Scientist: The target is a DUF2314 domain-containing protein from an unclassified Sphingomonas.

Target sequence: MEAVNWSLDDGEELAALYPKTFLIAPRETRVRLEPGEYAKAIFRFPSAQHENGEAVERMWLIVHSNDNGRYIGRLANEPASKPDDLRLAHGAWIEFEARHIINWENASEESRAAVENPDADFWTGV

Starting nanobody, numbered sequentially: QVQLVESGGGLVQAGGSLRLSCAASGSIVSRYDMGWYRQAPGKQRELVAAIYRGGQLNYADSVKGRFTLSRDNAKNTVYLQMNSLKPEDTAVYYCNVDKPKDYWGQGTQVTVSS

Colleague: Every structure and binding effect we discuss is computed, not measured.

Scientist: Y32→I + K99→V on the nanobody: good idea or bad idea for binding?

Colleague: Bad idea; predicted affinity drops sharply. Y32 in CDR1 hydrogen-bonds to the target's E105, which isoleucine's side chain cannot do, while K99 in CDR3 only grazes target W60 and E105. The variant has no reliable pose, and either swap could be responsible.

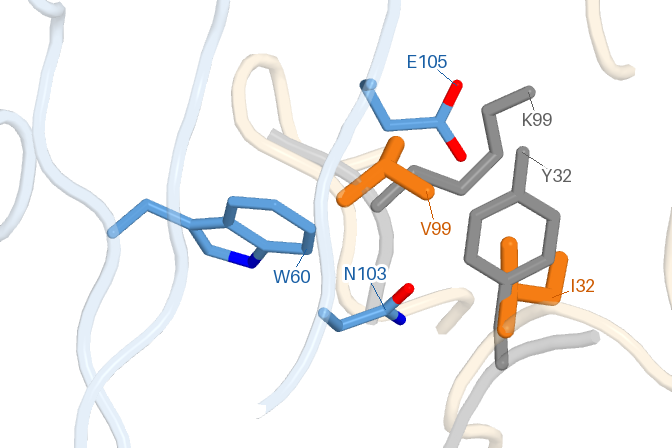
Y32→I + K99→V near target W60, N103 and E105, with old side chains gray, new ones orange and target residues blue. Dashes in these pictures mark polar contacts in a single prediction; only those that persist from model to model count as bonds in the text.

Scientist: Would Y52→F + K101→R help or hurt?

Colleague: Neither, by prediction. In CDR2, phenylalanine rests against target R58 as tyrosine does, suggesting the hydroxyl is dispensable. Our 101 goes from no lasting contact to a salt bridge with target E110, without net benefit. The starting design remains the current lead.

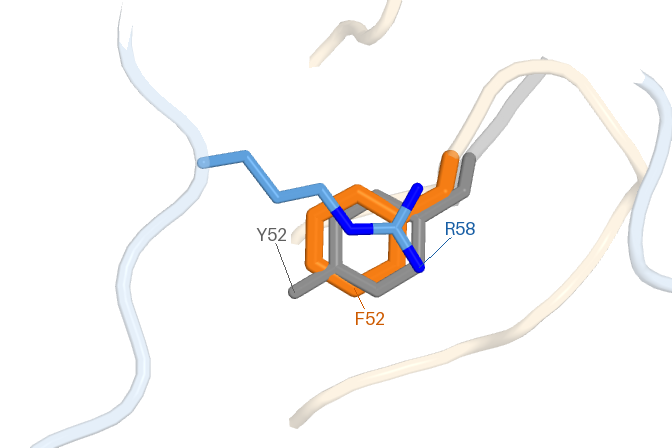
Y52→F beside target R58.

Scientist: What does Y32→F + Y52→L do to binding strength?

Colleague: Predicted strength falls steeply. Phenylalanine lacks the hydroxyl Y32 offers target E105, and leucine removes the ring lying against target R58. With no dependable pose, I can't apportion the damage.

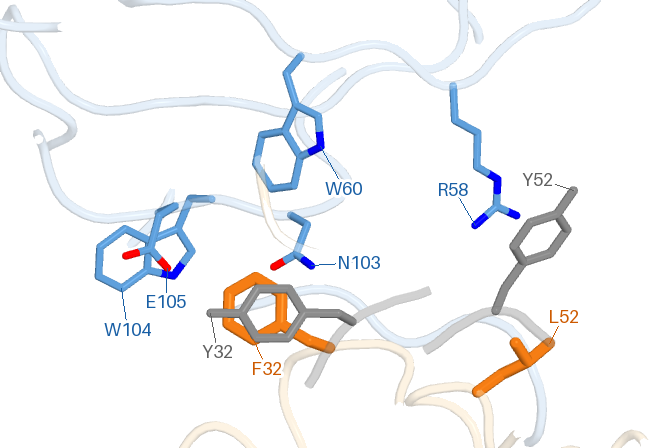
Y32→F + Y52→L near target R58, W60, N103, W104 and E105.

Scientist: Would Y32→K alone be preferred over the current lead?

Colleague: No, the lead is predicted to bind far better. Lysine might seem a natural partner for target E105, but no convincing pose emerges. Positive charge apparently can't replace tyrosine here.

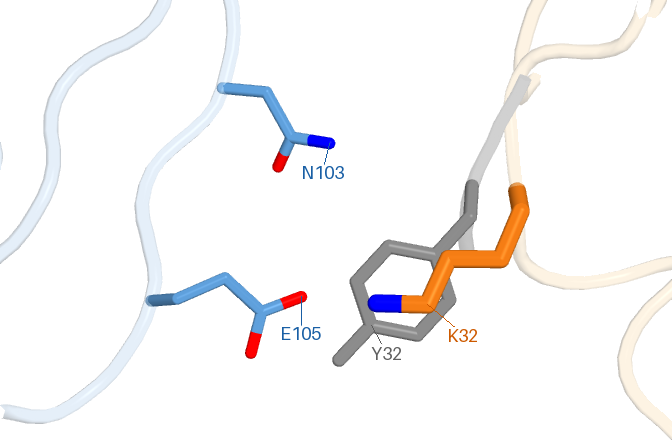
Y32→K near target N103 and E105.

Scientist: Does D33→E improve binding?

Colleague: No, computed binding declines heavily. D33 in CDR1 forms salt bridges with target K40 and R58. Glutamate keeps the charge, yet the pose becomes uncertain, so the acid's reach probably matters too.

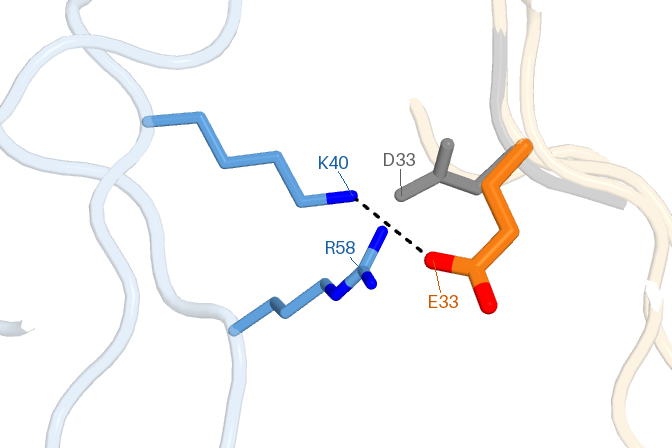
D33→E beside target K40 and R58.

Scientist: Is complex formation favored or disfavored by D102→S?

Colleague: Favored, in the prediction, so this becomes the current lead. Neither residue at this CDR3 position holds a lasting target contact, and our D98 even loses a hydrogen bond to target W60. The contacts don't explain the gain.

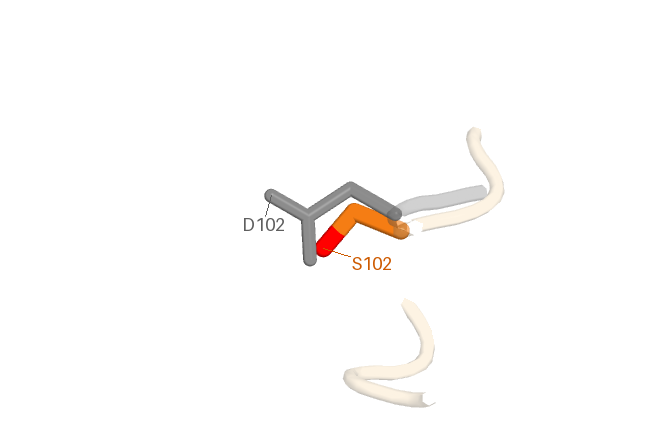
D102→S, with no target residue close enough to draw.

Scientist: Next round, G54→L + P100→T: good idea or bad?

Colleague: Bad; expected affinity plunges, and there's no trustworthy pose. G54 in CDR2 skims the target's K20–L23 loop, while P100 in CDR3 nestles against target Y38, W60 and E105. Leucine may crowd the loop, or threonine may fit less well than proline's ring.

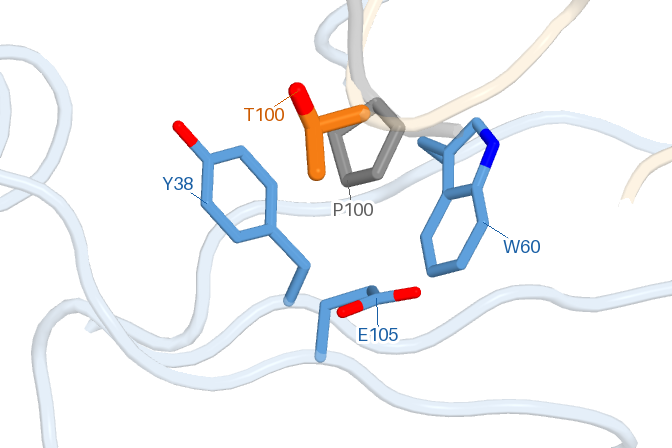
P100→T near target Y38, W60 and E105.

Scientist: Would G55→I + P100→T help or hurt?

Colleague: Hurt, badly, by prediction. Our G55 only brushes target T21, whereas isoleucine leans on K20 and T21. T100 keeps target Y38 and E105 but loses W60, although our D98 regains its hydrogen bond there. Both rounds with T100 fare poorly, but neither isolates it.

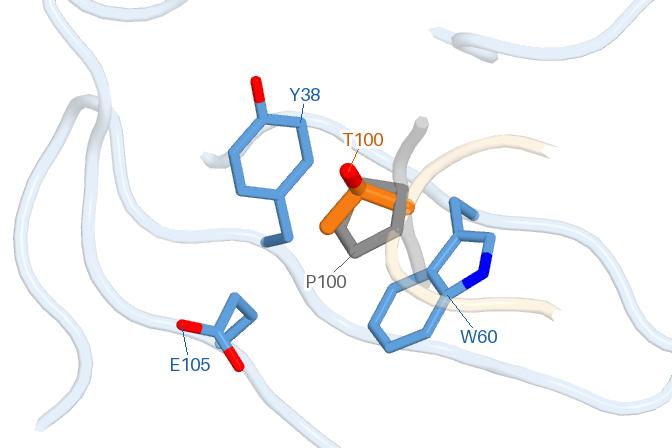
P100→T beside target Y38, W60 and E105.

Scientist: What's the impact of R53→F?

Colleague: Predicted strength is essentially unaffected, so the lead stays. This CDR2 position trades a hydrogen bond to target N103 for packing against I24 and N103. Our Y32 gains packing on E105 and K99 a backbone hydrogen bond to W60, while D33 loses its bridge to R58. Arginine seems dispensable here.

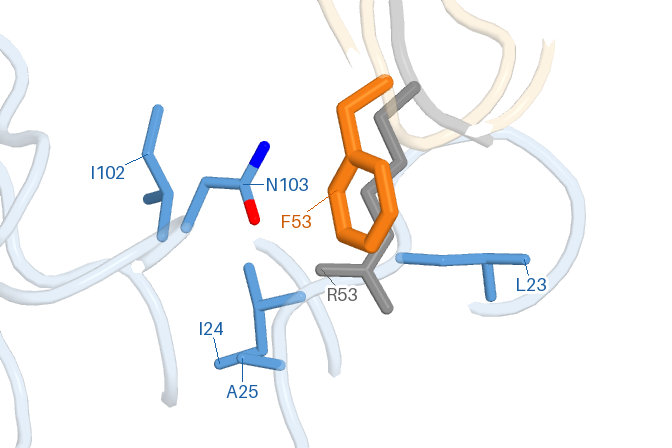
R53→F among target L23, I24, A25, I102 and N103.

Scientist: Would G54→D be preferred over the current lead?

Colleague: No, the lead's modelled binding is much better. Where glycine just skims the target loop, aspartate presses on F22 and forms a salt bridge with R58, and our R53 gains a hydrogen bond to L23's backbone. Those additions don't explain the loss; glycine's small size or backbone freedom may matter more.

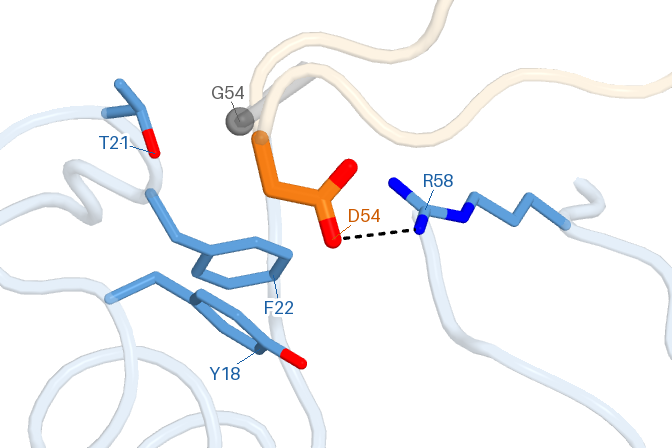
G54→D near target Y18, T21, F22 and R58, with the old binder laid onto the new pose.

Scientist: Does R53→V improve on the current lead?

Colleague: Yes, predicted binding improves, and it joins S102 in the lead. The hydrogen bond to target N103 gives way to packing against L23. Since phenylalanine only breaks even, I infer that a compact nonpolar side chain suits this spot.

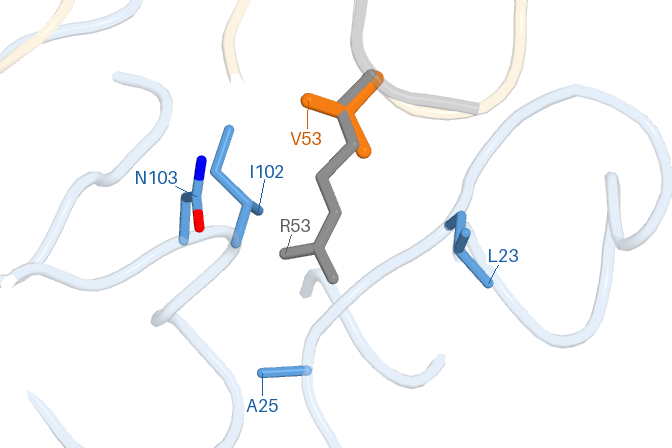
R53→V near target L23, A25, I102 and N103.

Scientist: Is the complex favored or disfavored by Y32→H?

Colleague: Strongly disfavored, as computed. Histidine keeps the hydrogen bond to target E105, and our R31 and K99 both gain salt bridges to it, so the contacts don't account for this. Tyrosine's particular size and shape may count alongside its bond.

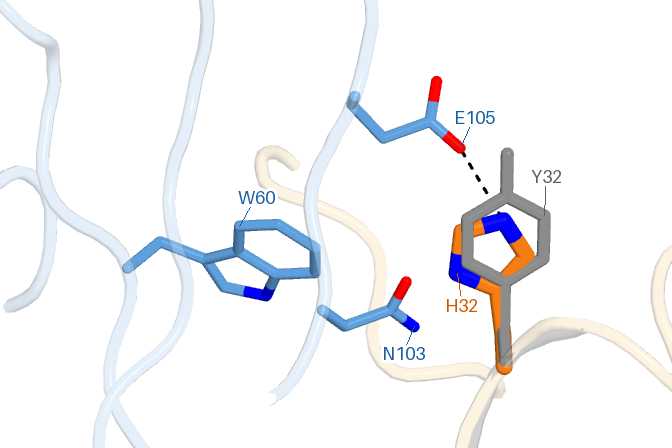
Y32→H near target W60, N103 and E105.

Scientist: And D98→Y, good idea or bad?

Colleague: Bad; predicted affinity falls a long way. D98 in CDR3 forms a salt bridge with target K40. Tyrosine removes the charge and adds bulk, either of which could explain why no credible pose remains.

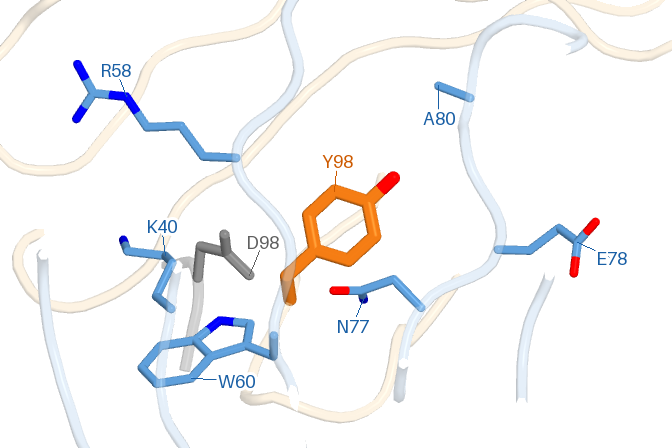
D98→Y near target K40, R58, W60, N77, E78 and A80.

Scientist: Would Y52→V + Q56→N help or hurt?

Colleague: Hurt, the prediction says. Valine still touches target R58, but without tyrosine's broad face. In CDR2, Q56 has a backbone-to-backbone hydrogen bond with target T21 and a hydrogen bond to R58; the shorter asparagine merely rests on T21. Either swap could be costly.

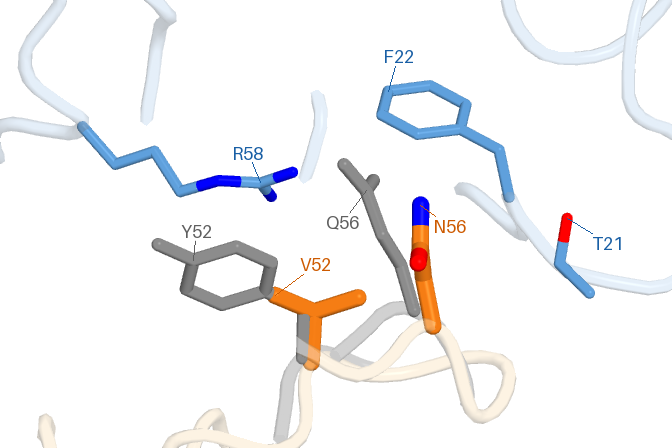
Y52→V + Q56→N near target T21, F22 and R58.

Scientist: How does D33→Y affect binding strength?

Colleague: Computed strength decreases greatly, with no reliable pose. In the current lead D33 pairs with target K40, and tyrosine has no charge to do that. Taken with glutamate, this suggests the site wants a short acid.

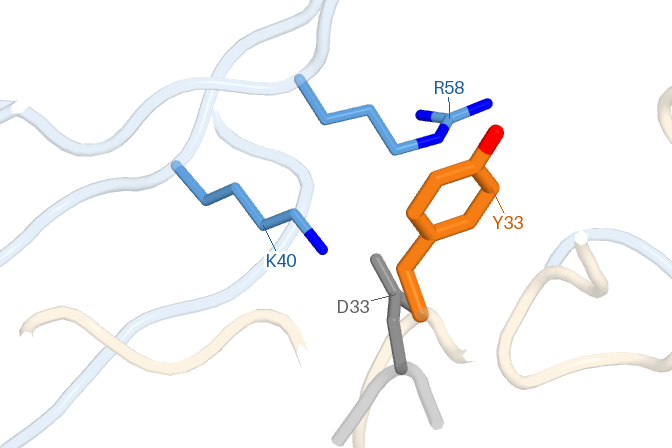
D33→Y beside target K40 and R58.

Scientist: Would I28→N + V53→P be preferred?

Colleague: Yes, it's predicted to bind better, and both swaps enter the lead. Our 28 in CDR1 has no lasting contact either way. Where valine packs on target L23, proline lightly touches T21, F22, L23, R58 and N103. Our R31 gains a salt bridge to E105 and D98 a backbone hydrogen bond to W60, while Q56 loses its bond to R58. Proline may steady CDR2, but neither swap can take the credit alone.

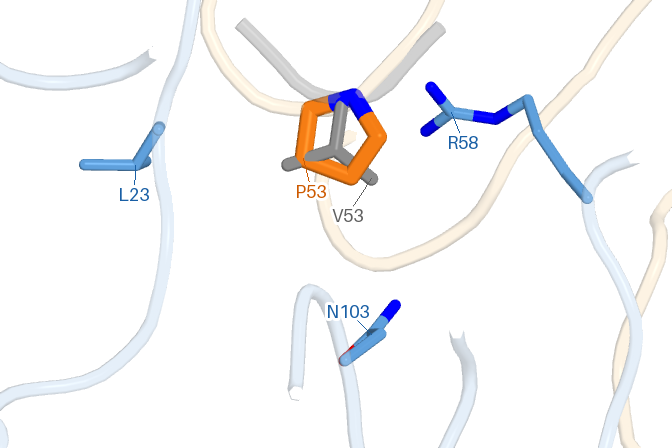
V53→P near target L23, R58 and N103.

Scientist: Does R31→I + G54→N improve binding?

Colleague: No, expected binding declines steeply. R31 in CDR1 hydrogen-bonds to target N103 and W104's backbone, besides bridging to E105; isoleucine keeps only the backbone bond to N103. N54 presses on target L23, which glycine just grazes, and our Q56 loses its backbone bond with T21. Both swaps plausibly contribute.

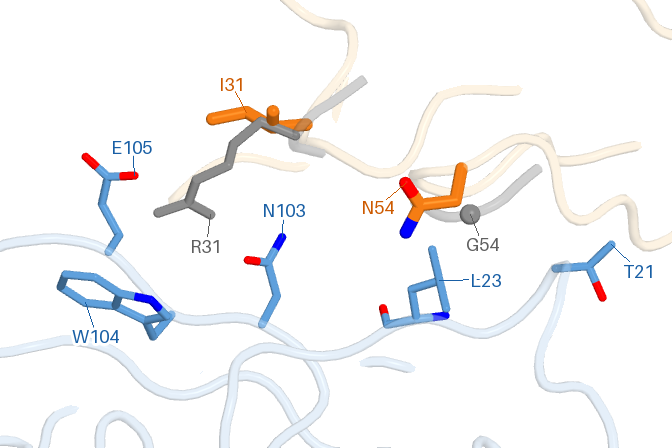
R31→I + G54→N near target T21, L23, N103, W104 and E105.

Scientist: Is the complex favored or disfavored by G54→T + G55→A?

Colleague: Heavily disfavored, by prediction. Threonine turns glycine's light touch into packing on target T21, F22 and L23, plus a hydrogen bond to T21's backbone. But A55 has no steady contact, and our Q56 loses both its backbone bond and its packing with T21. Side chains here may push CDR2 out of alignment.

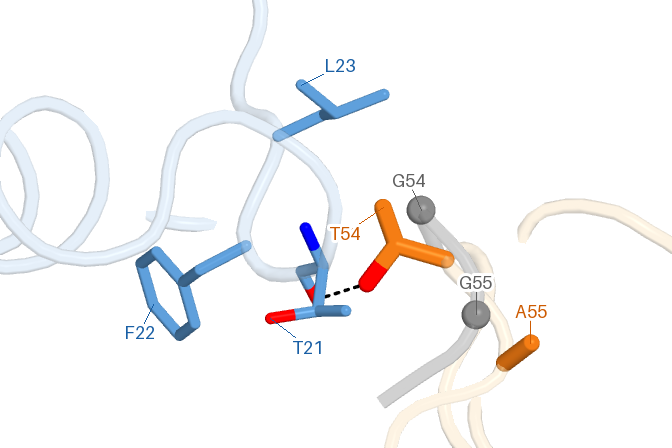
G54→T + G55→A beside target T21, F22 and L23.

Scientist: Q56→L + P100→M: good idea or bad?

Colleague: Bad; predicted affinity drops. Leucine preserves the backbone bond and packing with target T21. Methionine keeps target Y38 and E105 but, like threonine, loses W60. Our Y32 now packs on W60, and D98 exchanges its backbone bond to W60 for a side-chain one. I suspect losing proline, though the swaps aren't separated.

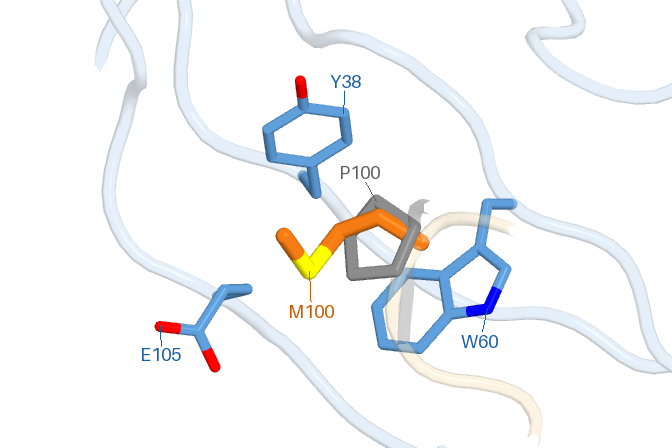
P100→M near target Y38, W60 and E105.

Scientist: Which design is best overall?

Colleague: The one carrying I28→N + R53→P + D102→S. It has a confidently modelled interface and is predicted to bind far better than the start.

Its sequence: QVQLVESGGGLVQAGGSLRLSCAASGSNVSRYDMGWYRQAPGKQRELVAAIYPGGQLNYADSVKGRFTLSRDNAKNTVYLQMNSLKPEDTAVYYCNVDKPKSYWGQGTQVTVSS

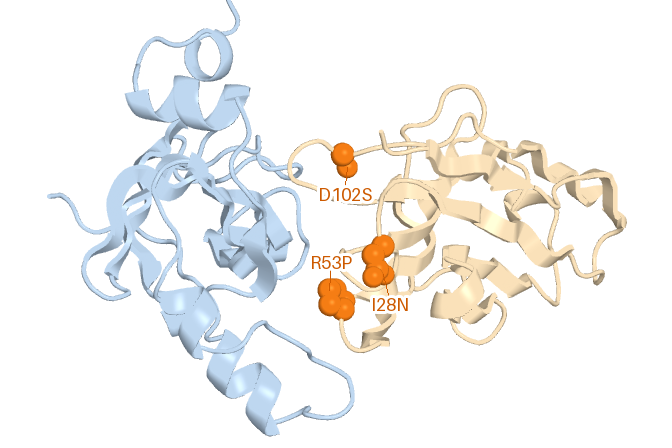
The final complex, with the target pale blue, the binder pale orange and side chains that differ from the start as orange spheres.

Scientist: So what does this target want from a binder?

Colleague: The predictions favor short acids at our 33 and 98, both facing target K40, with D33 also reaching R58. They favor tyrosine at 32 for target E105 and, on evidence from paired swaps only, arginine at 31 for N103 through E105, an aromatic ring at 52 against R58, and proline at 100 against Y38, W60 and E105. Our 98 and 99 add backbone hydrogen bonds to W60.

Along the target's K20–L23 loop, they favor something compact and nonpolar at our 53, glycine at 54 and probably 55, and an intact backbone bond from 56 to T21. Serine beats aspartate at 102 without a steady target contact. Avoid replacing Y32, lengthening or removing the acids, or adding a side chain at 54, even where that brings new contacts.